# Refining an antibody against S-adenosylmethionine tRNA ribosyltransferase

The target is an actinomycete protein annotated as S-adenosylmethionine tRNA ribosyltransferase, possibly just one domain of it. Its binding site spans neighbouring helices, the adjoining loops and an arginine-bearing strand.

Target sequence: MDVDETGRALEQSILDLLAARAPTSTICPSEAARSVGSEDGWRNLMEPARRAARRLVAAGEVEVLQGGRVVDPATATGPIRIRRT

Starting antibody Fv: VH: QVHLVQSGSELKKPGASVKVSCKASGYSIKNSEIKWVRQAPGQGLEWMGWILAEFGEQAYAQGFTGRFVFSLDTSVDTAFLEISSLKTEDTGIYYCATTLFSQSGSSGNSYQLKNVWGRGTLVTVSS VL: QSVLTQPPSASGTPGQSVNISCSGSSSIFGSSTVYWYQQLPGTAPKLLIYRNTKRPSGVPDRFSGSKSDTSASLAISGLRSEDEADYYCATSDRSLNMWLFGGGTKLTVL

Predicted structure:
């Protein structure tokens, strides 16, 4: 039900990363995972980062892309990019 | 350590070309956005544009379309700025920059911003 | 001409406070956030403030930022001689898909 502290940190990281880039520029979930996670443990945050991106899409703050196209984050598999709306 | 190491200063005549390099060390540029900034002597900072390897995305600010070309070589983690048909008004310092975020604290769940700039490359165009 | 307008100069005395303004349109400020950079003579710019009010690690809390719909301000309290530098605001412009710098403010500490 509630988003934990790690999930909130990943959402903030995604927003901070996007704010540092040009408006149409994108980030990879691994950038958020690496920003929050330790050198040895950040890979375990890849799925939490993808979930954080889905929550941000639901909030209307970002969109998720594959192959340059906006996709439904609930059904996307494989590598994604994140862009602010 | 994360660094952007820029190539050395250049002295060129009008009409020549120059290629400035910006090598990343301590991270991969594959997912970073590299920004280029010009500063003419005694003047302020100008965003020239940006380049991102994913999808070949790049954009140039007004006044930097045409003679200015950004490129990347991710196999050696290096960004390039090429300026052709150099003019004396191209004289200035050219910076590359990026923003990264890294984990802070031993437990995770927090991070810090790292704003990384090269030291700049002076390009002097003089007859 | 800069879309973000800064006063060309500012001054203060050691120990006092100064504010450096940055004005822009609501269309720019309403969809993006403001960054502040310090440039000491002969050096690359250094980020002082990101996303309107946040400080990177290592930036003293005597530097603070604020933003309204059409303006932003960098406040420097407890002025020191080492604060003598050029200060630039920056933001992204959605219509240009580009970052913009203000014209810069030269701060003199008297």
């Amino acid at each position: 039900m509630d988003v934990d502290e790690t999930g909130r940190a990943l959402e903030q990281s995604i927003l901070d990363l996007l704010a540092a880039r040009a408006p149409t520029s994108t980030i990879c979930p691994s950038e958020a995972a690496r920003s929050v996670g330790s050198e040895d443990g950040w890979r375990n945050l890849m799925e939490p980062a993808r979930r954080a991106a889905r929550r941000l899409v639901a909030a209307g703050e970002v969109e998720v892309l594959q192959g340059g196209r906006v996709v439904d984050p609930a059904t996307a598999t494989g590598p994604i990019r994140i862009r602010r709306t | 350590q994360v660094h952007l190491v820029q190539s050395g200063s250049e002295l060129k005549k009008p009409g020549a070309s120059v290629k400035v390099s910006c090598k990343a060390s301590g991270y991969s540029i594959k997912n970073s956005e590299i920004k280029w900034v010009r500063q003419a002597p005694g003047q302020g900072l100008e965003w020239m544009g940006w380049i991102l390897a994913e999808f070949g995305e790049q954009a140039y600010a007004q006044g930097f379309t045409g003679r200015f070309v950004f490129s990347l070589d991710t196999s050696v983690d290096t960004a390039f700025l090429e300026i052709s048909s150099l003019k004396t008004e191209d004289t200035g310092i050219y910076y590359c920059a990026t923003t990264l975020f890294s984990q802070s604290g031993s437990s995770g769940n927090s991070y810090q911003l790292k704003n990384v700039w090269g030291r700049g490359t002076l390009v002097t165009v003089s007859s | 001409q800069s879309v973000l307008t800064q006063p060309p100069s500012a001054s203060g005395t050691p120990g006092q406070s100064v504010n450096i303004s940055c004005s822009g349109s609501s269309s720019i400020f309403g969809s993006s956030t403001v960054y502040w950079y310090q440039q000491l003579p002969g050096t690359a710019p250094k980020l002082l403030i990101y996303r309107n009010t946040k400080r990177p690690s290592g930036v003293p809390d005597r530097f603070s930022g604020s933003k309204s719909d059409t303006s932003a301000s960098l406040a420097i309290s407890g002025l020191r001689s080492e604060d003598e530098a050029d200060y630039y605001c920056a933001t992204s412009d959605r219509s240009l898909n580009m970052w913009l710098f203000g014209g810069g403010t030269k701060l003199t500490v008297l």

Every structure and effect described here is a computer prediction, not a measurement. Residues are numbered sequentially along each chain, without an antibody numbering scheme. Each step modifies the parent sequence, meaning the best design so far.

## Around the target's first helix and the loop after it

We begin with heavy-chain Phe55→Glu in CDR-H2 and Thr99→Ile in CDR-H3. The phenylalanine rests against target Arg81, and the threonine against target Ala20. The modelled interaction gets stronger, and both changes enter the parent sequence. Each new residue keeps the same partner. Glutamate plausibly complements the positive arginine while isoleucine suits alanine's methyl group, but their contributions cannot be separated.

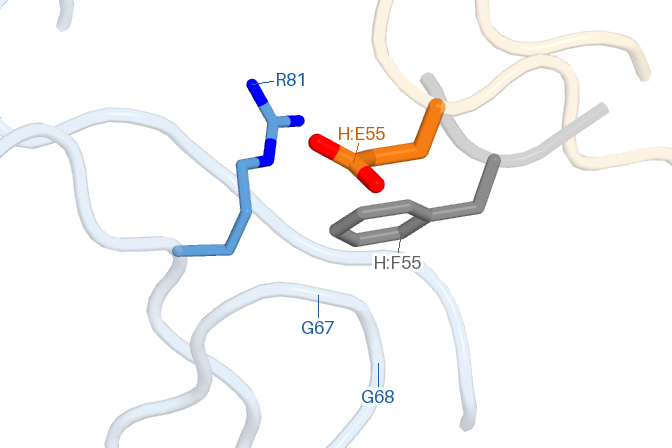
Heavy-chain Phe55→Glu near target Gly67, Gly68 and Arg81, with the old side chain gray, the new one orange and target residues blue. The close-ups each come from a single predicted structure, whose polar contacts are dashed; some don't hold up in repeat predictions, and the text doesn't count them.

The next step pairs heavy-chain Leu52→Gln with Phe101→His. Leu52 in CDR-H2 only grazes the target, whereas Phe101 in CDR-H3 lies against target Asp16 and Leu17. This variant is predicted to bind worse. Gln52 hydrogen-bonds to target Ser25 and His101 also reaches target Ser13 and Ser35, but heavy-chain Gln103 loses its backbone bond to Ser35. That loss, or placing a polar ring beside Leu17, may outweigh the added contacts.

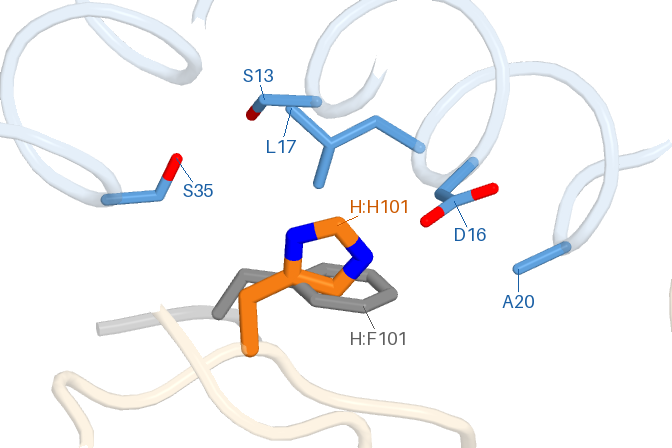
Heavy-chain Phe101→His beside target Ser13, Asp16, Leu17, Ala20 and Ser35.

Heavy-chain Lys35→Trp and Phe101→Tyr come next. Lys35 in CDR-H1 hydrogen-bonds to the backbone of target Ala20, and Phe101 covers target Asp16 and Leu17. The predicted loss is large. No reliable binding pose emerges, so crowding by the bigger side chains is only a guess.

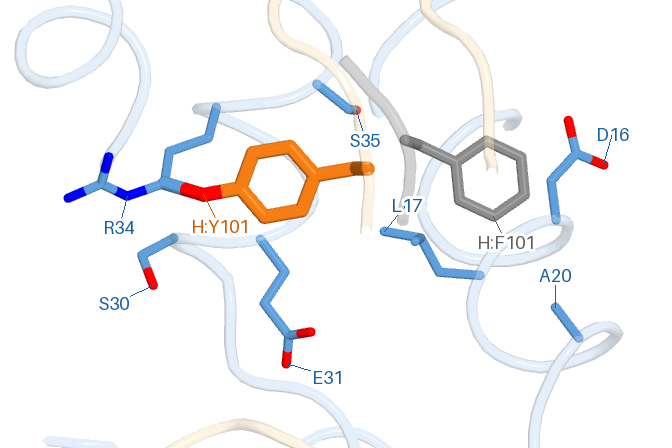
Heavy-chain Phe101→Tyr among target Asp16, Leu17, Ala20, Glu31 and Ser35.

## The tip of CDR-H3

Heavy-chain Ser110→Thr alters a residue that just brushes target Ser35 and Val36. Predicted binding is essentially unchanged, and the parent sequence stays. Threonine hardly reaches the target either, so its extra methyl probably has nothing to fill.

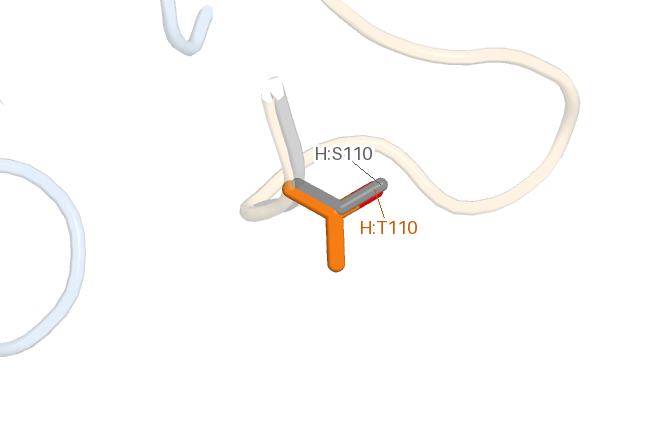
Heavy-chain Ser110→Thr, with no target residue near enough to draw.

Next door, heavy-chain Asn109→Tyr replaces a residue that touches target Glu5 and hydrogen-bonds to target Thr6. The variant ranks about level and is set aside. The ring lies against target Thr6, Val36 and Leu45, perhaps trading the hydrogen bond for nonpolar contact of similar value.

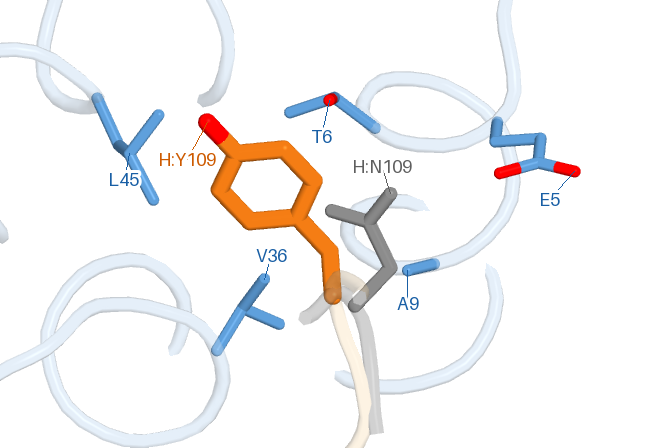
Heavy-chain Asn109→Tyr near target Glu5, Thr6, Ala9, Val36 and Leu45.

## Target Arg21, Asp16 and the Ser35 region

In CDR-H1, heavy-chain Glu33→Met removes a carboxylate that sits against target Arg21 and hydrogen-bonds to target Ser25 and the Ala22 backbone. The design is predicted to bind more tightly and becomes the parent sequence. Methionine keeps only the Arg21 contact. Elsewhere, heavy-chain Leu113 and light-chain Tyr50 now engage target Asp16, while heavy-chain Gln103 loses contacts. The benefit may therefore come from the antibody settling differently.

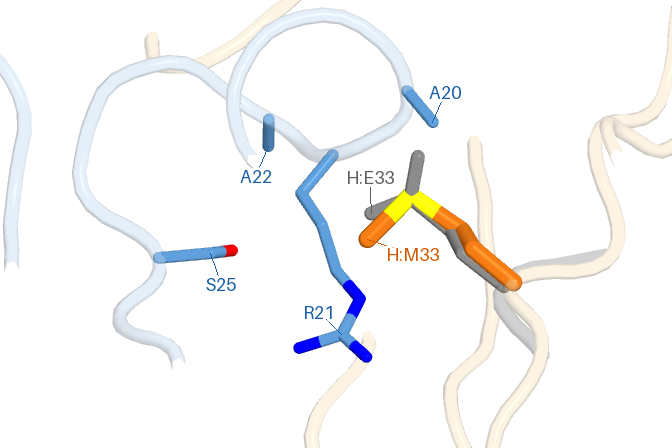
Heavy-chain Glu33→Met by target Ala20, Arg21, Ala22 and Ser25, with the old binder overlaid on the new pose.

The following step combines heavy-chain Gln103→His with the light-chain framework change Tyr50→Trp. Gln103 touches target Ser38, and Tyr50 hydrogen-bonds to target Asp16. Together they give a predicted gain, and both are kept. His103 bonds to the backbone of target Ser35 and Val36, and heavy-chain Ser110 gains a backbone bond to Val36. Trp50 preserves the Asp16 bond while spreading over target Ala19 and Ala20. Either better loop anchoring or broader helix coverage could be responsible.

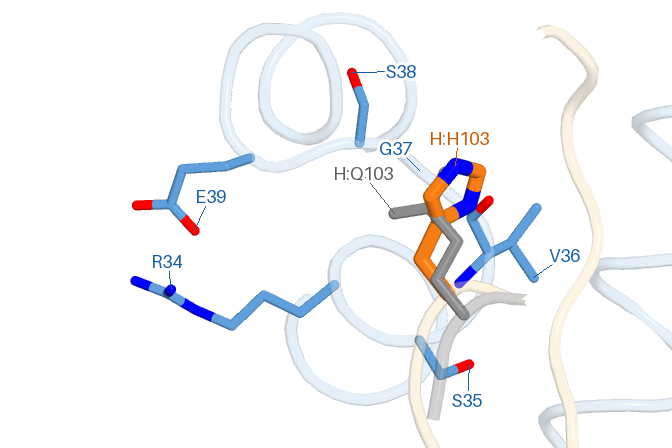
Heavy-chain Gln103→His along target Arg34 to Glu39.

Heavy-chain Met33→Glu then restores the original residue where methionine leans on target Arg21. The modelled interaction holds roughly steady, so Met33 stays. Glutamate recovers its hydrogen bonds, but heavy-chain Glu54 loses a salt bridge to target Arg81. Methionine's earlier advantage apparently depends on the surrounding sequence.

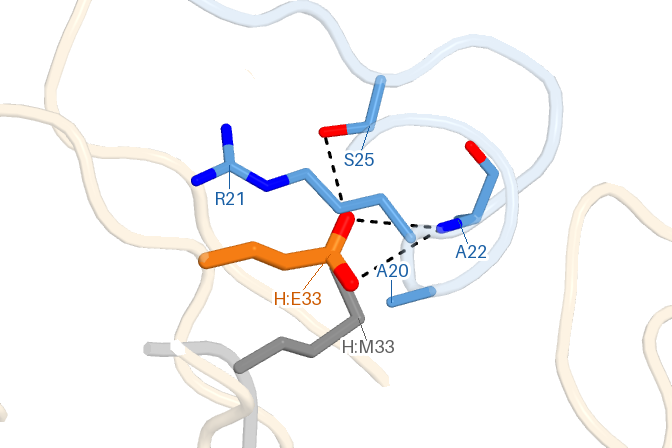
Heavy-chain Met33→Glu beside target Ala20, Arg21, Ala22 and Ser25.

## Between the target's helices

Heavy-chain Ser110→Gly and Tyr111→Phe alter adjacent CDR-H3 residues. Ser110 makes a backbone bond with target Val36. Tyr111 lies against both helices and hydrogen-bonds to target Asp16 and the backbone of Gln12 and Ser13. The variant ranks far worse, with no dependable pose. Phenylalanine lacks tyrosine's hydroxyl and glycine may loosen the loop, so either could be at fault.

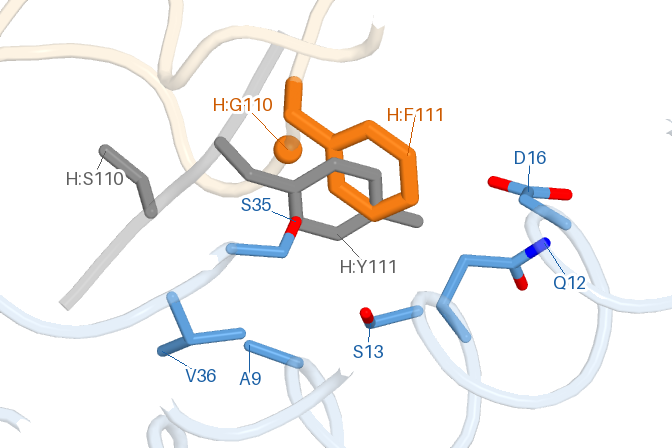
Heavy-chain Tyr111→Phe and Ser110→Gly near target Gln12, Ser13, Asp16, Ser35 and Val36.

Another step joins heavy-chain Tyr111→Leu to light-chain Arg51→Leu. Like Tyr111, Arg51 in CDR-L2 engages target Gln12 and Asp16, through a hydrogen bond and a salt bridge respectively. Predicted binding is much weaker, and the complex cannot be modelled with confidence. Leucines can supply neither interaction, which suggests this patch needs polar partners.

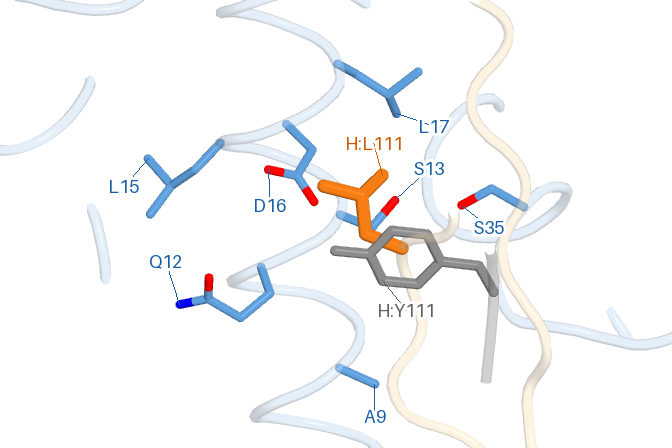
Heavy-chain Tyr111→Leu near target Gln12, Ser13, Asp16 and Ser35, with the variant overlaid on the earlier design's pose.

Heavy-chain Phe101→Leu swaps out the ring resting on target Asp16, Leu17 and Ala20. This design is predicted to bind better and becomes the parent sequence. Leucine touches target Ser13, Asp16 and Leu17, and heavy-chain Leu113 regains contact with Asp16. A compact nonpolar side chain seems to fit best here, consistent with the histidine and tyrosine results, although both of those involved a second change.

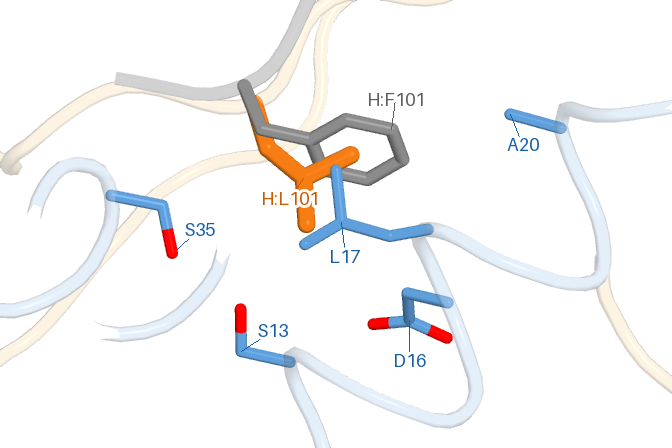
Heavy-chain Phe101→Leu among target Ser13, Asp16, Leu17, Ala20 and Ser35.

## The flanks covered by CDR-H2 and CDR-H3

Heavy-chain Leu52→Gln is now paired with His103→Pro. Leu52 lies against target Arg21, while His103 holds the target's Ser35 to Ser38 stretch. The modelled interaction gets much weaker. Gln52 merely skims target Ser25, and Pro103 makes no lasting contact. Proline cannot donate a backbone hydrogen bond, a plausible cause, but Gln52 also appears in an earlier loss.

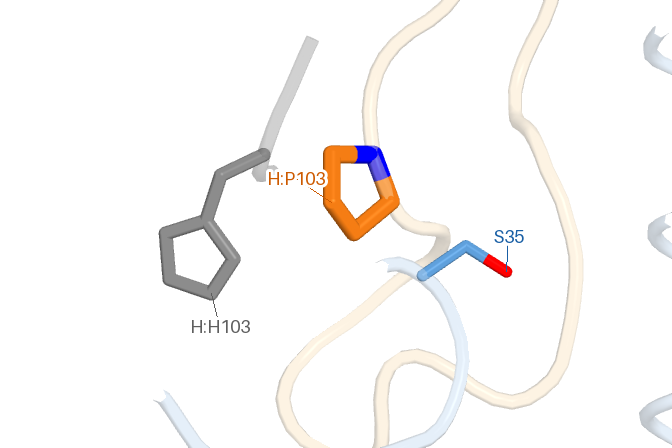
Heavy-chain His103→Pro near target Ser35, with the old binder overlaid on the new pose.

Heavy-chain Ser102→Leu enlarges a residue that scarcely meets target Ser35. The prediction shows no real difference, and the change is not kept. Leucine remains just as peripheral, apparently finding no surface to cover.

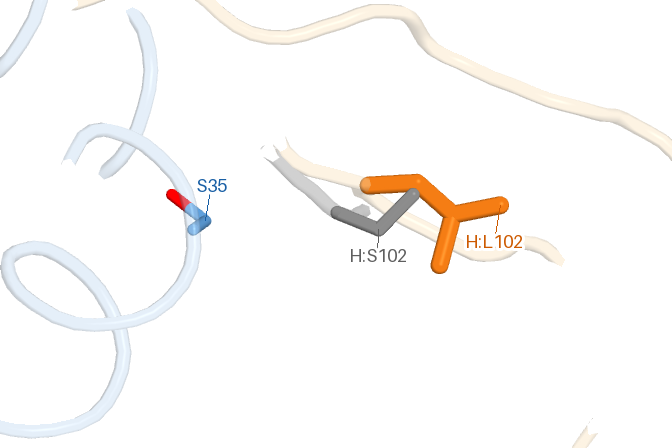
Heavy-chain Ser102→Leu near target Ser35.

Heavy-chain Glu54→Asp shortens a side chain that forms salt bridges with target Arg21 and Arg81, close to the negative target Glu31. The variant ranks about the same, leaving Glu54 in place. Aspartate loses both bridges but also avoids Glu31, so lost attraction and relieved repulsion may cancel.

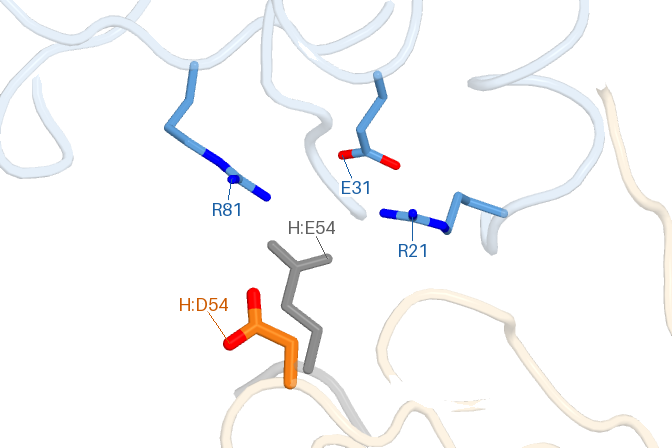
Heavy-chain Glu54→Asp near target Arg21, Glu31 and Arg81.

Heavy-chain Glu54→Asp is then combined with Asn109→Phe. Glu54 bridges the same arginines, while Asn109 hydrogen-bonds to target Thr6 and touches target Val36 and Leu45. The result is a predicted loss. Asp54 now reaches Arg81 but sits near Glu31, Phe109 packs without the Thr6 bond, and heavy-chain Ser110 loses its backbone bond to Val36. Since Asp54 alone is neutral, Phe109 or the combination is the likely cause. Tyrosine is tolerated here in an earlier parent sequence, so bulk alone is a poor explanation.

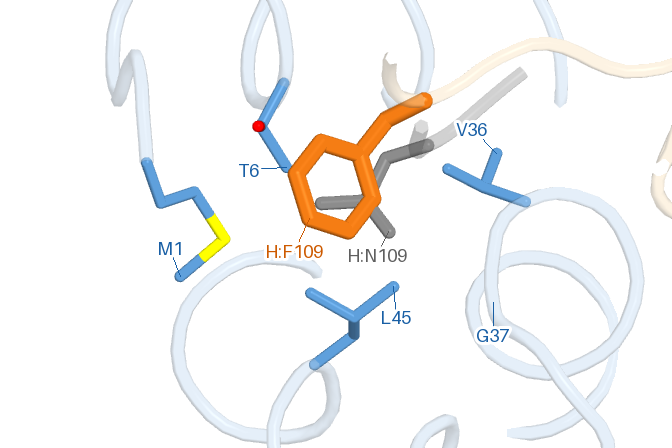
Heavy-chain Asn109→Phe near target Thr6, Val36, Gly37 and Leu45.

## What this target wants

The best design carries heavy-chain Glu33→Met, Phe55→Glu, Thr99→Ile, Phe101→Leu and Gln103→His, plus light-chain Tyr50→Trp. It ranks far better than the start, with a confidently modelled interface.

Final sequence: VH: QVHLVQSGSELKKPGASVKVSCKASGYSIKNSMIKWVRQAPGQGLEWMGWILAEEGEQAYAQGFTGRFVFSLDTSVDTAFLEISSLKTEDTGIYYCATILLSHSGSSGNSYQLKNVWGRGTLVTVSS VL: QSVLTQPPSASGTPGQSVNISCSGSSSIFGSSTVYWYQQLPGTAPKLLIWRNTKRPSGVPDRFSGSKSDTSASLAISGLRSEDEADYYCATSDRSLNMWLFGGGTKLTVL

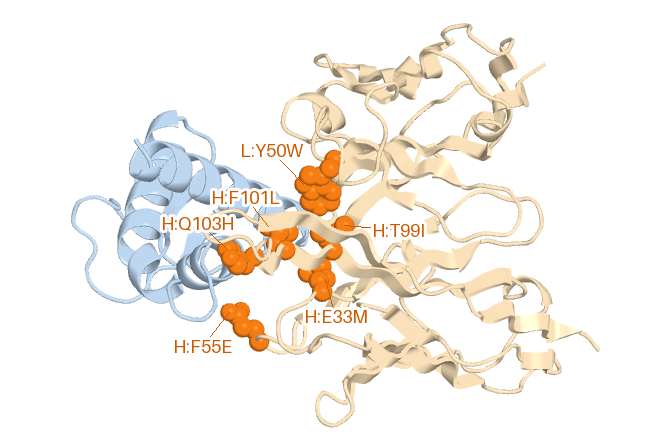
The final complex, with the target pale blue, the antibody pale orange and the changed side chains as orange spheres.

The predictions favor polar partners around target Asp16: heavy-chain Tyr111 and light-chain Trp50 for hydrogen bonds, and light-chain Arg51 and Lys54 for salt bridges. Beside target Leu17 and Ala20, they favor aliphatic heavy-chain Leu101 and Ile99. Heavy-chain His103 and Ser110 hold the target backbone at Ser35 and Val36, and acidic heavy-chain residues 54 and 55 face target Arg81. Heavy-chain position 33 accepts methionine or glutamate, while extra bulk at 102 or 110 brings no predicted benefit.

The changes to avoid all come from paired steps, so individual blame is uncertain. They include stripping polar groups from heavy-chain Tyr111 or light-chain Arg51, and introducing heavy-chain Trp35, Gln52, His101, Tyr101, Pro103, Phe109 or Gly110.